User: What is the target, and where is its site? The binder is an antibody Fv with heavy (HC) and light (LC) chains, each numbered sequentially.

Target: MLEKVEKAMFEPHLGELFQLGSDDAALLQVKLVEVNSLGSKPQENELREPFSLVFKDEQEESLPQGIYALNHEKLGQLDIFLVPIGPAREDGFLYEAVFA

Starting binder: VH: QVQLVQSGAEVKKPGSSVKVSCKASGGISSLYQISWVRQAPGQGLEWMGGIIPMFGITNYAQKFQGRVTITADESSAYMELSSLRSEDTAVYYCATGAEKHHTLALHYWGQGTLVTVSS VL: DIQMTQSPSTLSASVGDRVTITCRASQNVYKWVAWYQQKPGKAPNLLIYKSSKLQTGVPSRFSGSGSGTEFTLTISSLQPDDLATYYCQQTYVGLTFGQGTKVEVK

Co-folded model of the target and the binder:
């Protein structure tokens, strides 16, 4: 369950490559470039500290918002909802996944 | 195959709220997104917003931000529109995509729910 | 929100005519555009996604093209069953529709 996914799981992997898949069977490499806190400590009825991840690809066309399979050698596979947030400074595009 | 069955037609007064339900044939957890789209008489399609049940994420069109609330439980999605006006008279549809990791287009549509707002 | 501007609003054509409908996005949506057909009293039916991919079961006389900000839906030879209203939709961020094109018999 995504409820068990926490910011601390990703912090050691900042700068590392992940694989991103879709039902189109295309495999893309993305780099984890940011791990951000989106709030203070959890409330009693909250499951975790809210956070976001920013990934960068090097494709010629941006991916649409949607649910993707994210794969990493040590973290395994999880489904994420990505939203494109614009072109990167040099090449490729940036995407954000929010975990609230 | 996904079937989306919506609640029945409603007649509302200006200033009130309406809540339309959308029941999915395999439950909501079998769907990766639910969108709400409305169509006023003689007018075009208008995307209102959607929910991603797996993540609890909602996204609303700016026009409806602050007036629309989209929620889901195990069997159904719901769209609530507040502060109704006569211009909100429309058919309201729920719709979903075909695949888990492919949310590009709306393949399955509910039958629509007519909401009439009149004095 | 990304705006989609569709033209023409109404199109009169005869059976057998080639019909072209255009949609313009307010910003780059790459290839992420879908097209729908809607007949009176019915929910929309998906025709095209990813700008040019034909949905299963849709007749081959329908085709789509475009990328970036300009997109077209083409019906190579209009049939009586094709008399309907057509909508484009960007599927990049959000799901904004064009205002529609009604295809009528001349």
């Amino acid at each position: 369950m995504l409820e068990k996914v926490e910011k601390a799981m990703f912090e050691p992997h900042l700068g590392e490559l992940f694989q991103l898949g879709s039902d189109d069977a295309a495999l893309l490499q993305v780099k984890l470039v940011e791990v951000n806190s989106l709030g203070s400590k959890p409330q009693e009825n909250e499951l975790r500290e809210p956070f976001s991840l920013v990934f960068k690809d090097e494709q010629e066309e941006s991916l649409p918002q949607g649910i993707y399979a994210l794969n990493h050698e040590k973290l395994g596979q999880l489904d994420i909802f990505l939203v494109p947030i614009g072109p990167a400074r040099e090449d490729g595009f940036l995407y954000e996944a929010v975990f609230a | 195959q996904v079937q989306l069955v919506q609640s029945g037609a409603e007649v509302k007064k200006p200033g009130s709220s309406v809540k339309v339900s959308c029941k999915a044939s395999g439950g909501i957890s079998s769907l990766y997104q639910i969108s709400w789209v409305r169509q006023a008489p003689g007018q075009g399609l208008e995307w209102m917003g959607g929910i991603i049940p797996m993540f609890g994420i909602t996204n609303y069109a700016q026009k409806f931000q602050g007036r629309v609330t989209i929620t889901a439980d195990e069997s159904s999605a719901y769209m609530e529109l507040s502060s109704l006006r006569s211009e909100d008279t429309a058919v309201y549809y729920c719709a979903t995509g075909a695949e888990k990791h492919h949310t590009l287009a709306l393949h399955y549509w509910g039958q629509g729910t007519l909401v009439t707002v009149s004095s | 929100d990304i705006q989609m501007t569709q033209s023409p609003s109404t199109l009169s054509a005869s059976v057998g005519d080639r019909v072209t409908i255009t949609c313009r996005a307010s910003q780059n949506v790459y290839k992420w555009v879908a097209w729908y057909q809607q007949k009176p009293g019915k929910a929309p039916n998906l025709l095209i996604y990813k700008s040019s991919k034909l949905q299963t079961g849709v007749p081959s006389r329908f085709s789509g093209s475009g990328s970036g900000t300009e997109f077209t839906l083409t019906i190579s030879s209009l049939q009586p069953d094709d008399l309907a209203t057509y909508y484009c939709q960007q599927t990049y961020v959000g799901l904004t529709f064009g205002q529609g094109t009604k295809v009528e018999v001349k």

Model: It is a bacterial DUF6916 domain-containing protein. The site spans strand residues G66–Y68, D79–F81, V83, P84 and F93, and loops including S22–D24 and E61–Q65. All structures and outcomes here come from computation, not experiment.

User: HC E99 lies near the target's like-charged D23. HC H101 hydrogen-bonds to D23 and touches S22, I67 and Y68. Is HC E99->P/H101->Y expected to increase affinity?

Model: No, a large decrease is expected. No reliable complex emerges, so contacts cannot explain it. Proline may distort the loop.

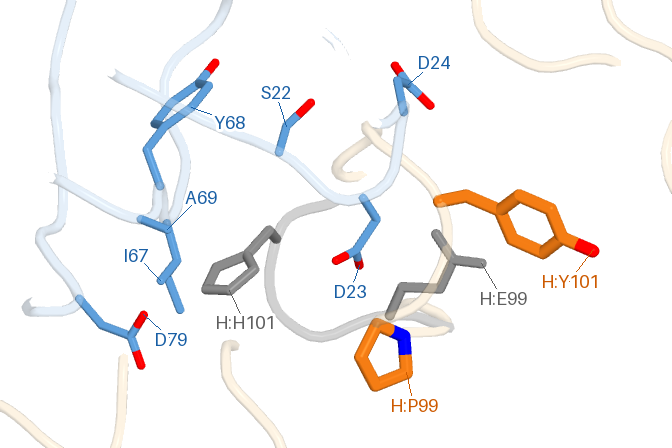
HC E99->P/H101->Y overlaid on the baseline pose near D23, I67 and Y68, with old side chains gray, new ones orange and target residues blue. Dashes in these pictures mark polar contacts in a single prediction; the discussion ignores those that don't recur across predictions.

User: HC Y32 rests against I67, and LC K31 grazes E61. Is HC Y32->S/LC K31->Y a gain, a loss or neutral?

Model: A predicted loss. Serine only brushes I67. The new tyrosine hydrogen-bonds to E61, but LC Y30 loses that residue. Either mutation could be responsible.

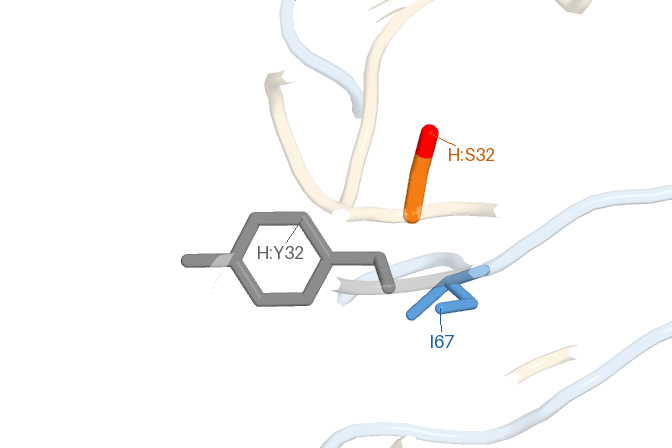
HC Y32->S beside I67.

User: HC N59 skims Q65, HC E99 neighbours D23, HC T103 has no stable contact, and LC T91 skims P64. What happens to affinity with HC N59->H/E99->Y/T103->S/LC T91->S?

Model: Predicted affinity holds about steady, so the baseline stays. Histidine meets F81, tyrosine meets D23, and both serines graze P64. Removing the like charge brings no evident benefit in this combination.

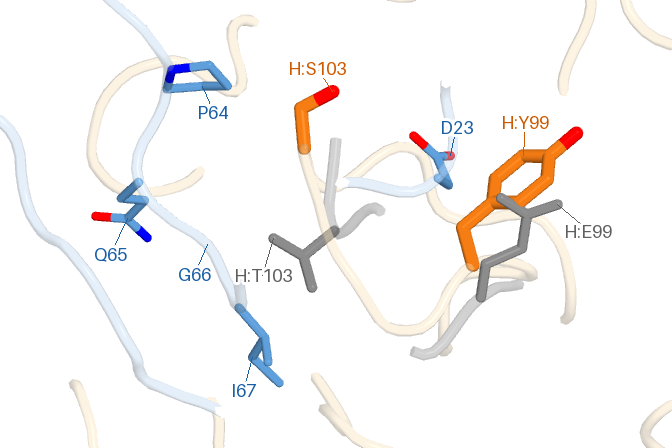
HC E99->Y/T103->S near D23 and P64–I67.

User: LC Y92 hydrogen-bonds to S62, lies against L63, P64 and P84, and pairs backbones with Q65. HC E99 still neighbours D23. How does HC E99->R/LC Y92->L alter recognition?

Model: Modelled recognition worsens sharply. Leucine retains only Q65 and P84, arginine hardly reaches D79, and HC H101 loses S22 and I67. Leucine probably cannot replace tyrosine's broad, polar-tipped surface, though arginine may also unsettle the heavy-chain loop.

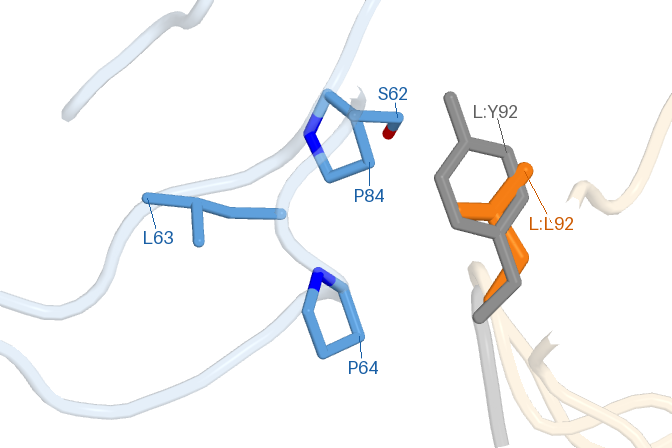
LC Y92->L beside S62, L63, P64 and P84.

User: HC Y32 touches I67, and HC H102 touches D23. Is it true that HC Y32->F/H102->D would leave binding unaffected?

Model: No, predicted binding rises, and this becomes the baseline. Phenylalanine keeps the I67 contact, suggesting the hydroxyl is dispensable. Aspartate finds no lasting partner, so the contacts leave the gain unexplained.

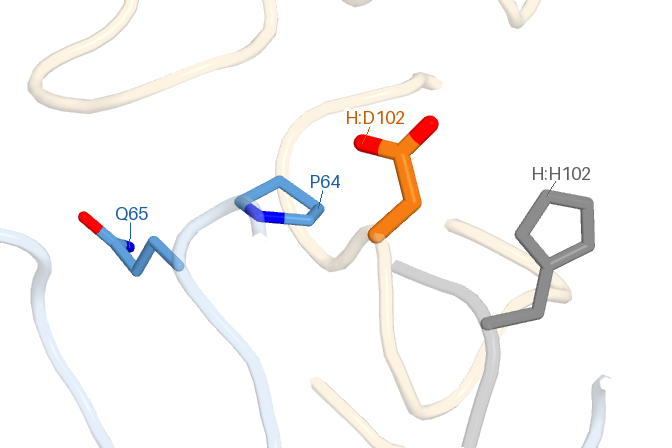
HC H102->D near P64 and Q65, with the old binder overlaid on the new pose.

User: HC D102 has no firm partner, HC T103 touches G66, LC T91 grazes P64, and LC V93 touches P84. Is HC D102->I/T103->N/LC T91->R/V93->M bad news for binding?

Model: Yes, very bad news in the prediction. The complex cannot be modelled with confidence. The bulkier residues may crowd the interface, but none can be singled out.

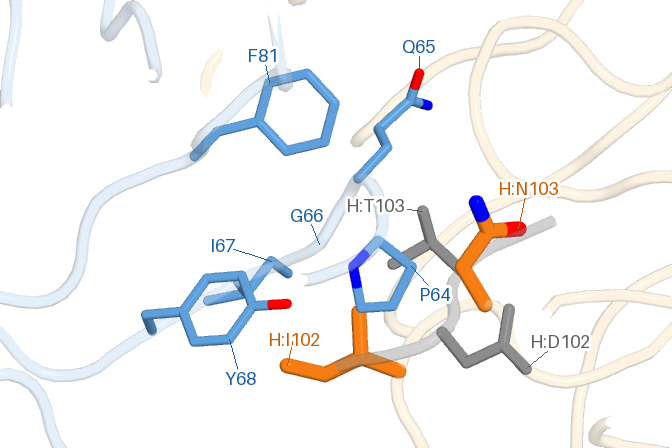
HC D102->I/T103->N overlaid on the baseline pose near P64–Y68 and F81.

User: On the heavy chain, F32 touches I67, F55 covers L2, I67 and D79–F81, and L104 touches Q65. H101 hydrogen-bonds to D23 and the I67 backbone and touches S22 and Y68. Is HC F32->T/F55->L/H101->R/L104->F expected to increase affinity?

Model: Yes, an increase is expected, and all four mutations enter the baseline. Arginine makes backbone hydrogen bonds with D23 and I67 and takes over HC K100's salt bridge to D79. HC F104 covers G66, I67 and F81, leucine keeps D79–F81, and threonine only brushes I67. A long cation among acids and a ring on exposed hydrophobic residues plausibly help, though neither is tested alone.

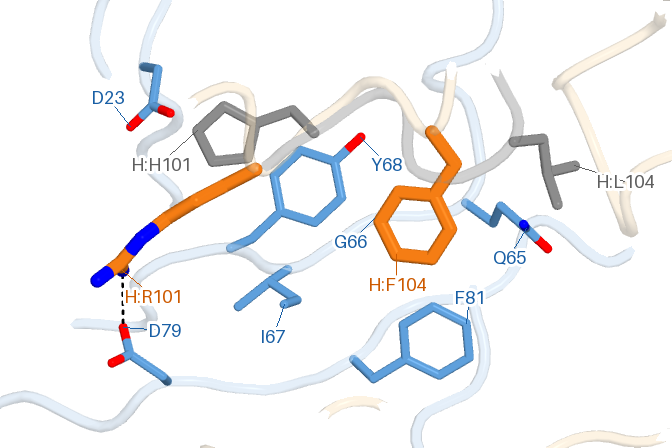
HC H101->R/L104->F near D23, G66, I67, D79 and F81.

User: In this baseline, HC D102 hydrogen-bonds to S22, touches Y68 and lies near the like-charged D24. LC Y92 still holds S62–Q65 and P84. Is HC D102->S/LC Y92->F a gain, a loss or neutral?

Model: A predicted loss. Serine keeps only Y68. Phenylalanine retains most of tyrosine's contacts and adds F93, but has no hydroxyl for S62. The missing hydrogen bonds to S22 and S62 may account for it.

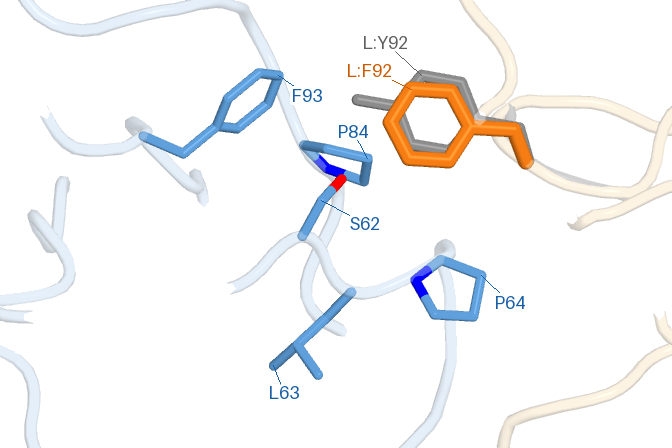
LC Y92->F beside S62, L63, P64, P84 and F93.

User: HC N59 skims F81, LC Y30 lies against E61, S62 and F93, LC K31 has no regular partner, and LC Y92 spans S62–Q65 and P84. What happens to affinity with HC N59->Y/LC Y30->N/K31->N/Y92->Q?

Model: Predicted affinity falls steeply. HC Y59 meets F81, and LC N30 and Q92 both hydrogen-bond to S62. However, the contacts with F93 and P84 at those positions vanish, as does LC W32's bond to S62. Amides apparently cannot stand in for the rings.

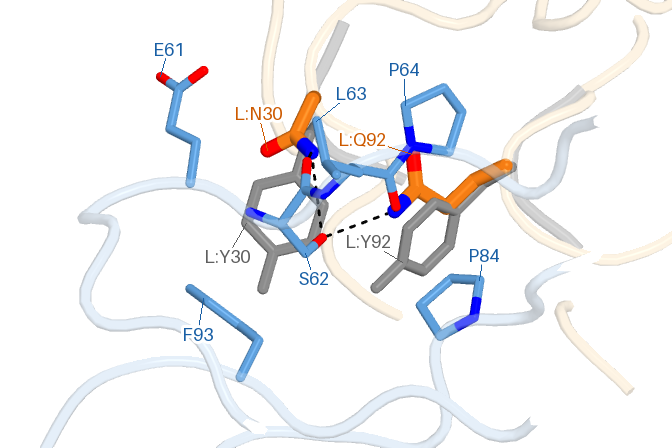
LC Y30->N/Y92->Q near E61–P64, P84 and F93.

User: HC M54 touches I67 and D79, HC L55 touches D79–F81, HC D102 bonds to S22, and LC K50 forms a salt bridge with D24. How does HC M54->D/L55->F/D102->S/LC K50->F alter recognition?

Model: Modelled recognition becomes much worse. HC F55 regains L2 and I67, and HC T103 bonds to D24, but the other new residues make little or no contact. Losing a salt bridge while adding an acid probably suits this acidic site poorly.

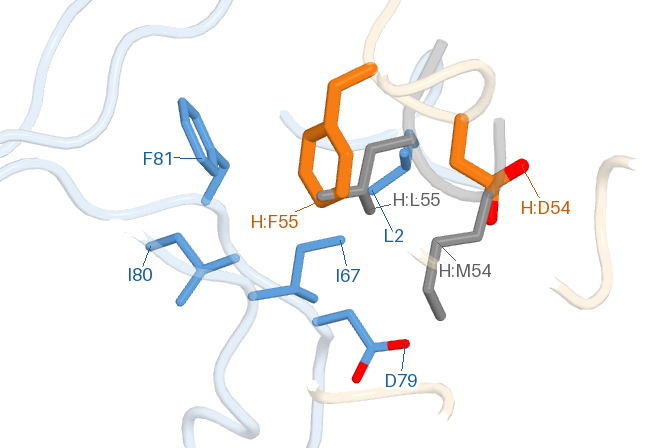
HC M54->D/L55->F near L2, I67 and D79–F81.

User: On the heavy chain, T32 grazes I67, Q33 has no stable contact, M54 touches I67 and D79, and D102 holds S22 and Y68. Is it true that HC T32->I/Q33->M/M54->I/D102->H would leave binding unaffected?

Model: No, predicted binding drops heavily. With no dependable model of the complex, the cause remains open.

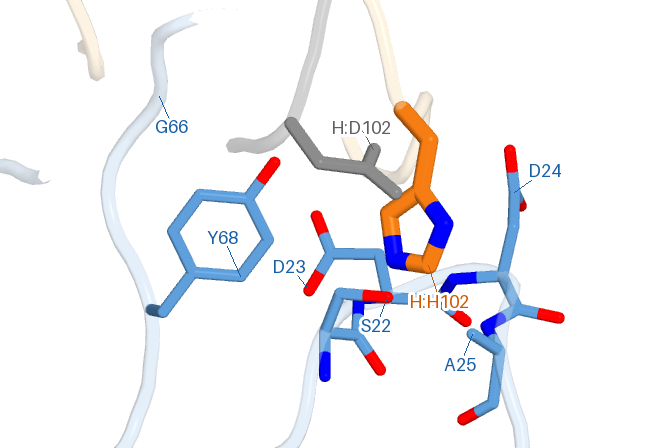
HC D102->H overlaid on the baseline pose near S22–D24 and Y68.

User: HC D102 holds S22 and Y68, while LC Y30 covers E61, S62 and F93. Is HC D102->A/LC Y30->P bad news for binding?

Model: Yes, it is predicted to be very bad news. Alanine makes only a backbone bond to D23, proline scarcely reaches S62, and LC Y92 loses L63. Both replacements seem too short to keep the old contacts.

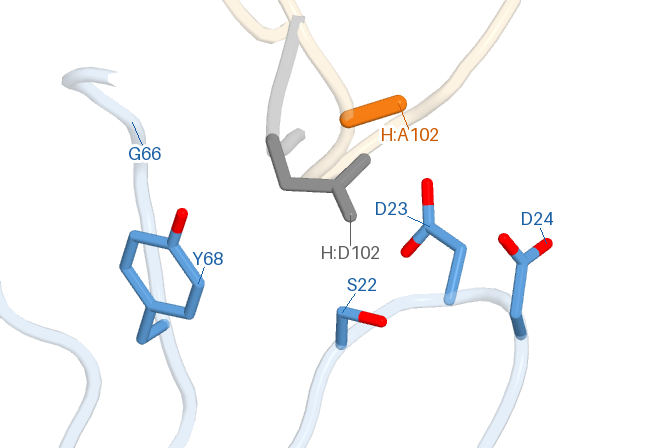
HC D102->A near S22–D24, G66 and Y68.

User: LC G94 bonds through its backbone to Q65, and LC Y30 covers E61, S62 and F93. Is LC Y30->R/G94->Y expected to increase affinity?

Model: No, a large decrease is expected. The Q65 bond survives, but arginine only grazes the old partners, despite E61's opposite charge. LC W32 loses its S62 bond and LC Y92 loses L63. A flat ring probably fits position 30 better, though replacing glycine may also strain its loop.

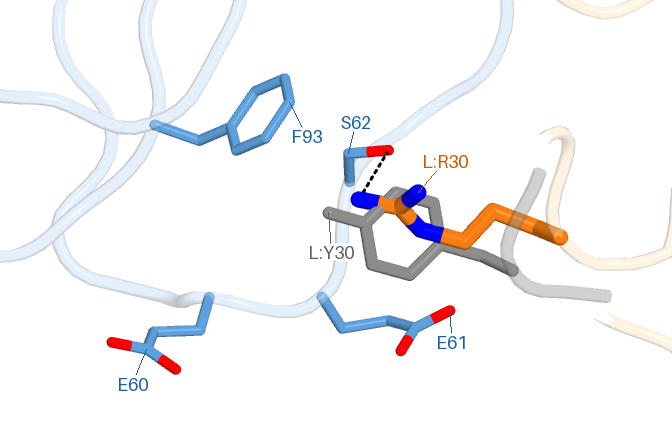
LC Y30->R near E61, S62 and F93.

User: HC I52 touches I67 and F81, HC R101 links D23, I67 and D79, LC K50 pairs with D24, and LC Y92 spans S62–Q65 and P84. Is HC I52->V/R101->F/LC K50->Y/Y92->N a gain, a loss or neutral?

Model: A large predicted loss, with no trustworthy structure to inspect. Removing both cations from an acidic surface is one plausible cause.

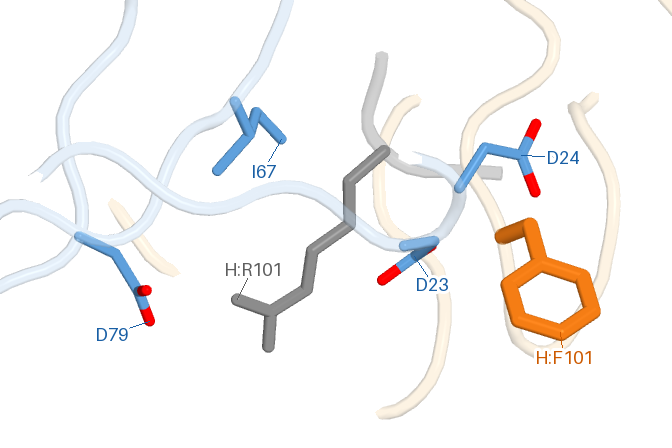
HC R101->F overlaid on the baseline pose near D23, D24, I67 and D79.

User: HC L55 touches D79–F81, HC R101 links D23, I67 and D79, and HC D102 bonds to S22. LC W32 bonds to the S62 backbone and touches P64. What happens to affinity with HC L55->F/R101->H/D102->H/LC W32->Y?

Model: Predicted affinity falls sharply. HC F55 adds L2 and I67, and HC H102 touches S22 and D23, but HC H101 has no persistent contact and LC Y32 keeps only P64. The lost salt bridge and hydrogen bonds likely outweigh the added packing.

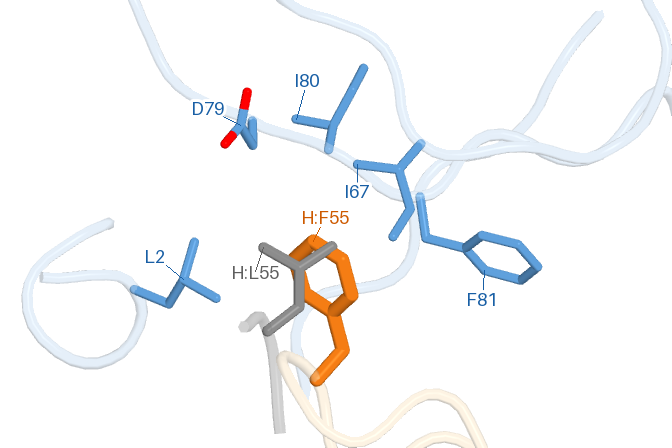
HC L55->F near L2, I67 and D79–F81.

User: Which design is best overall?

Model: The baseline from trial 7, predicted to bind far better than the start. It carries HC Y32->T/F55->L/H101->R/H102->D/L104->F and the original light chain.

Final binder: VH: QVQLVQSGAEVKKPGSSVKVSCKASGGISSLTQISWVRQAPGQGLEWMGGIIPMLGITNYAQKFQGRVTITADESSAYMELSSLRSEDTAVYYCATGAEKRDTFALHYWGQGTLVTVSS VL: DIQMTQSPSTLSASVGDRVTITCRASQNVYKWVAWYQQKPGKAPNLLIYKSSKLQTGVPSRFSGSGSGTEFTLTISSLQPDDLATYYCQQTYVGLTFGQGTKVEVK

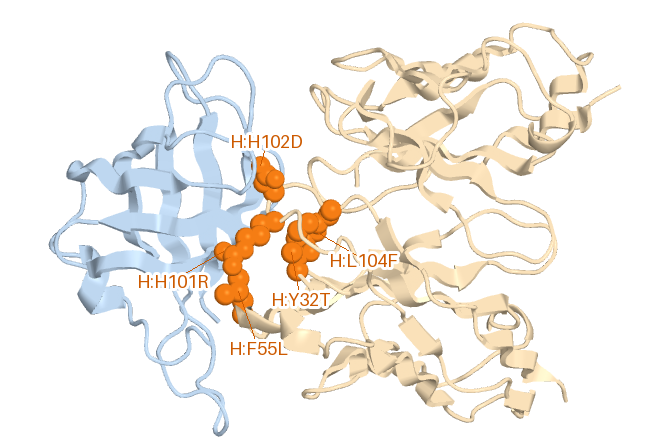
The final complex, with the target pale blue, the binder pale orange and side chains differing from the start as orange spheres.

User: What does this target want from a binder?

Model: The predictions favor cations facing its acids, with HC R101 at D79 and HC K100 and LC K50 at D24. They favor hydrophobic side chains at HC 52, 54, 55, 57 and 104 around I67 and F81, and aspartate at HC 102 to bond with S22. Along E61–Q65, P84 and F93, they favor the aromatic LC Y30, W32 and Y92, with LC G94's backbone holding Q65.

They argue against replacing those light-chain rings, putting tyrosine or phenylalanine at HC 101, or giving up the salt bridges. Every trial combines mutations, so each single-position preference remains an inference.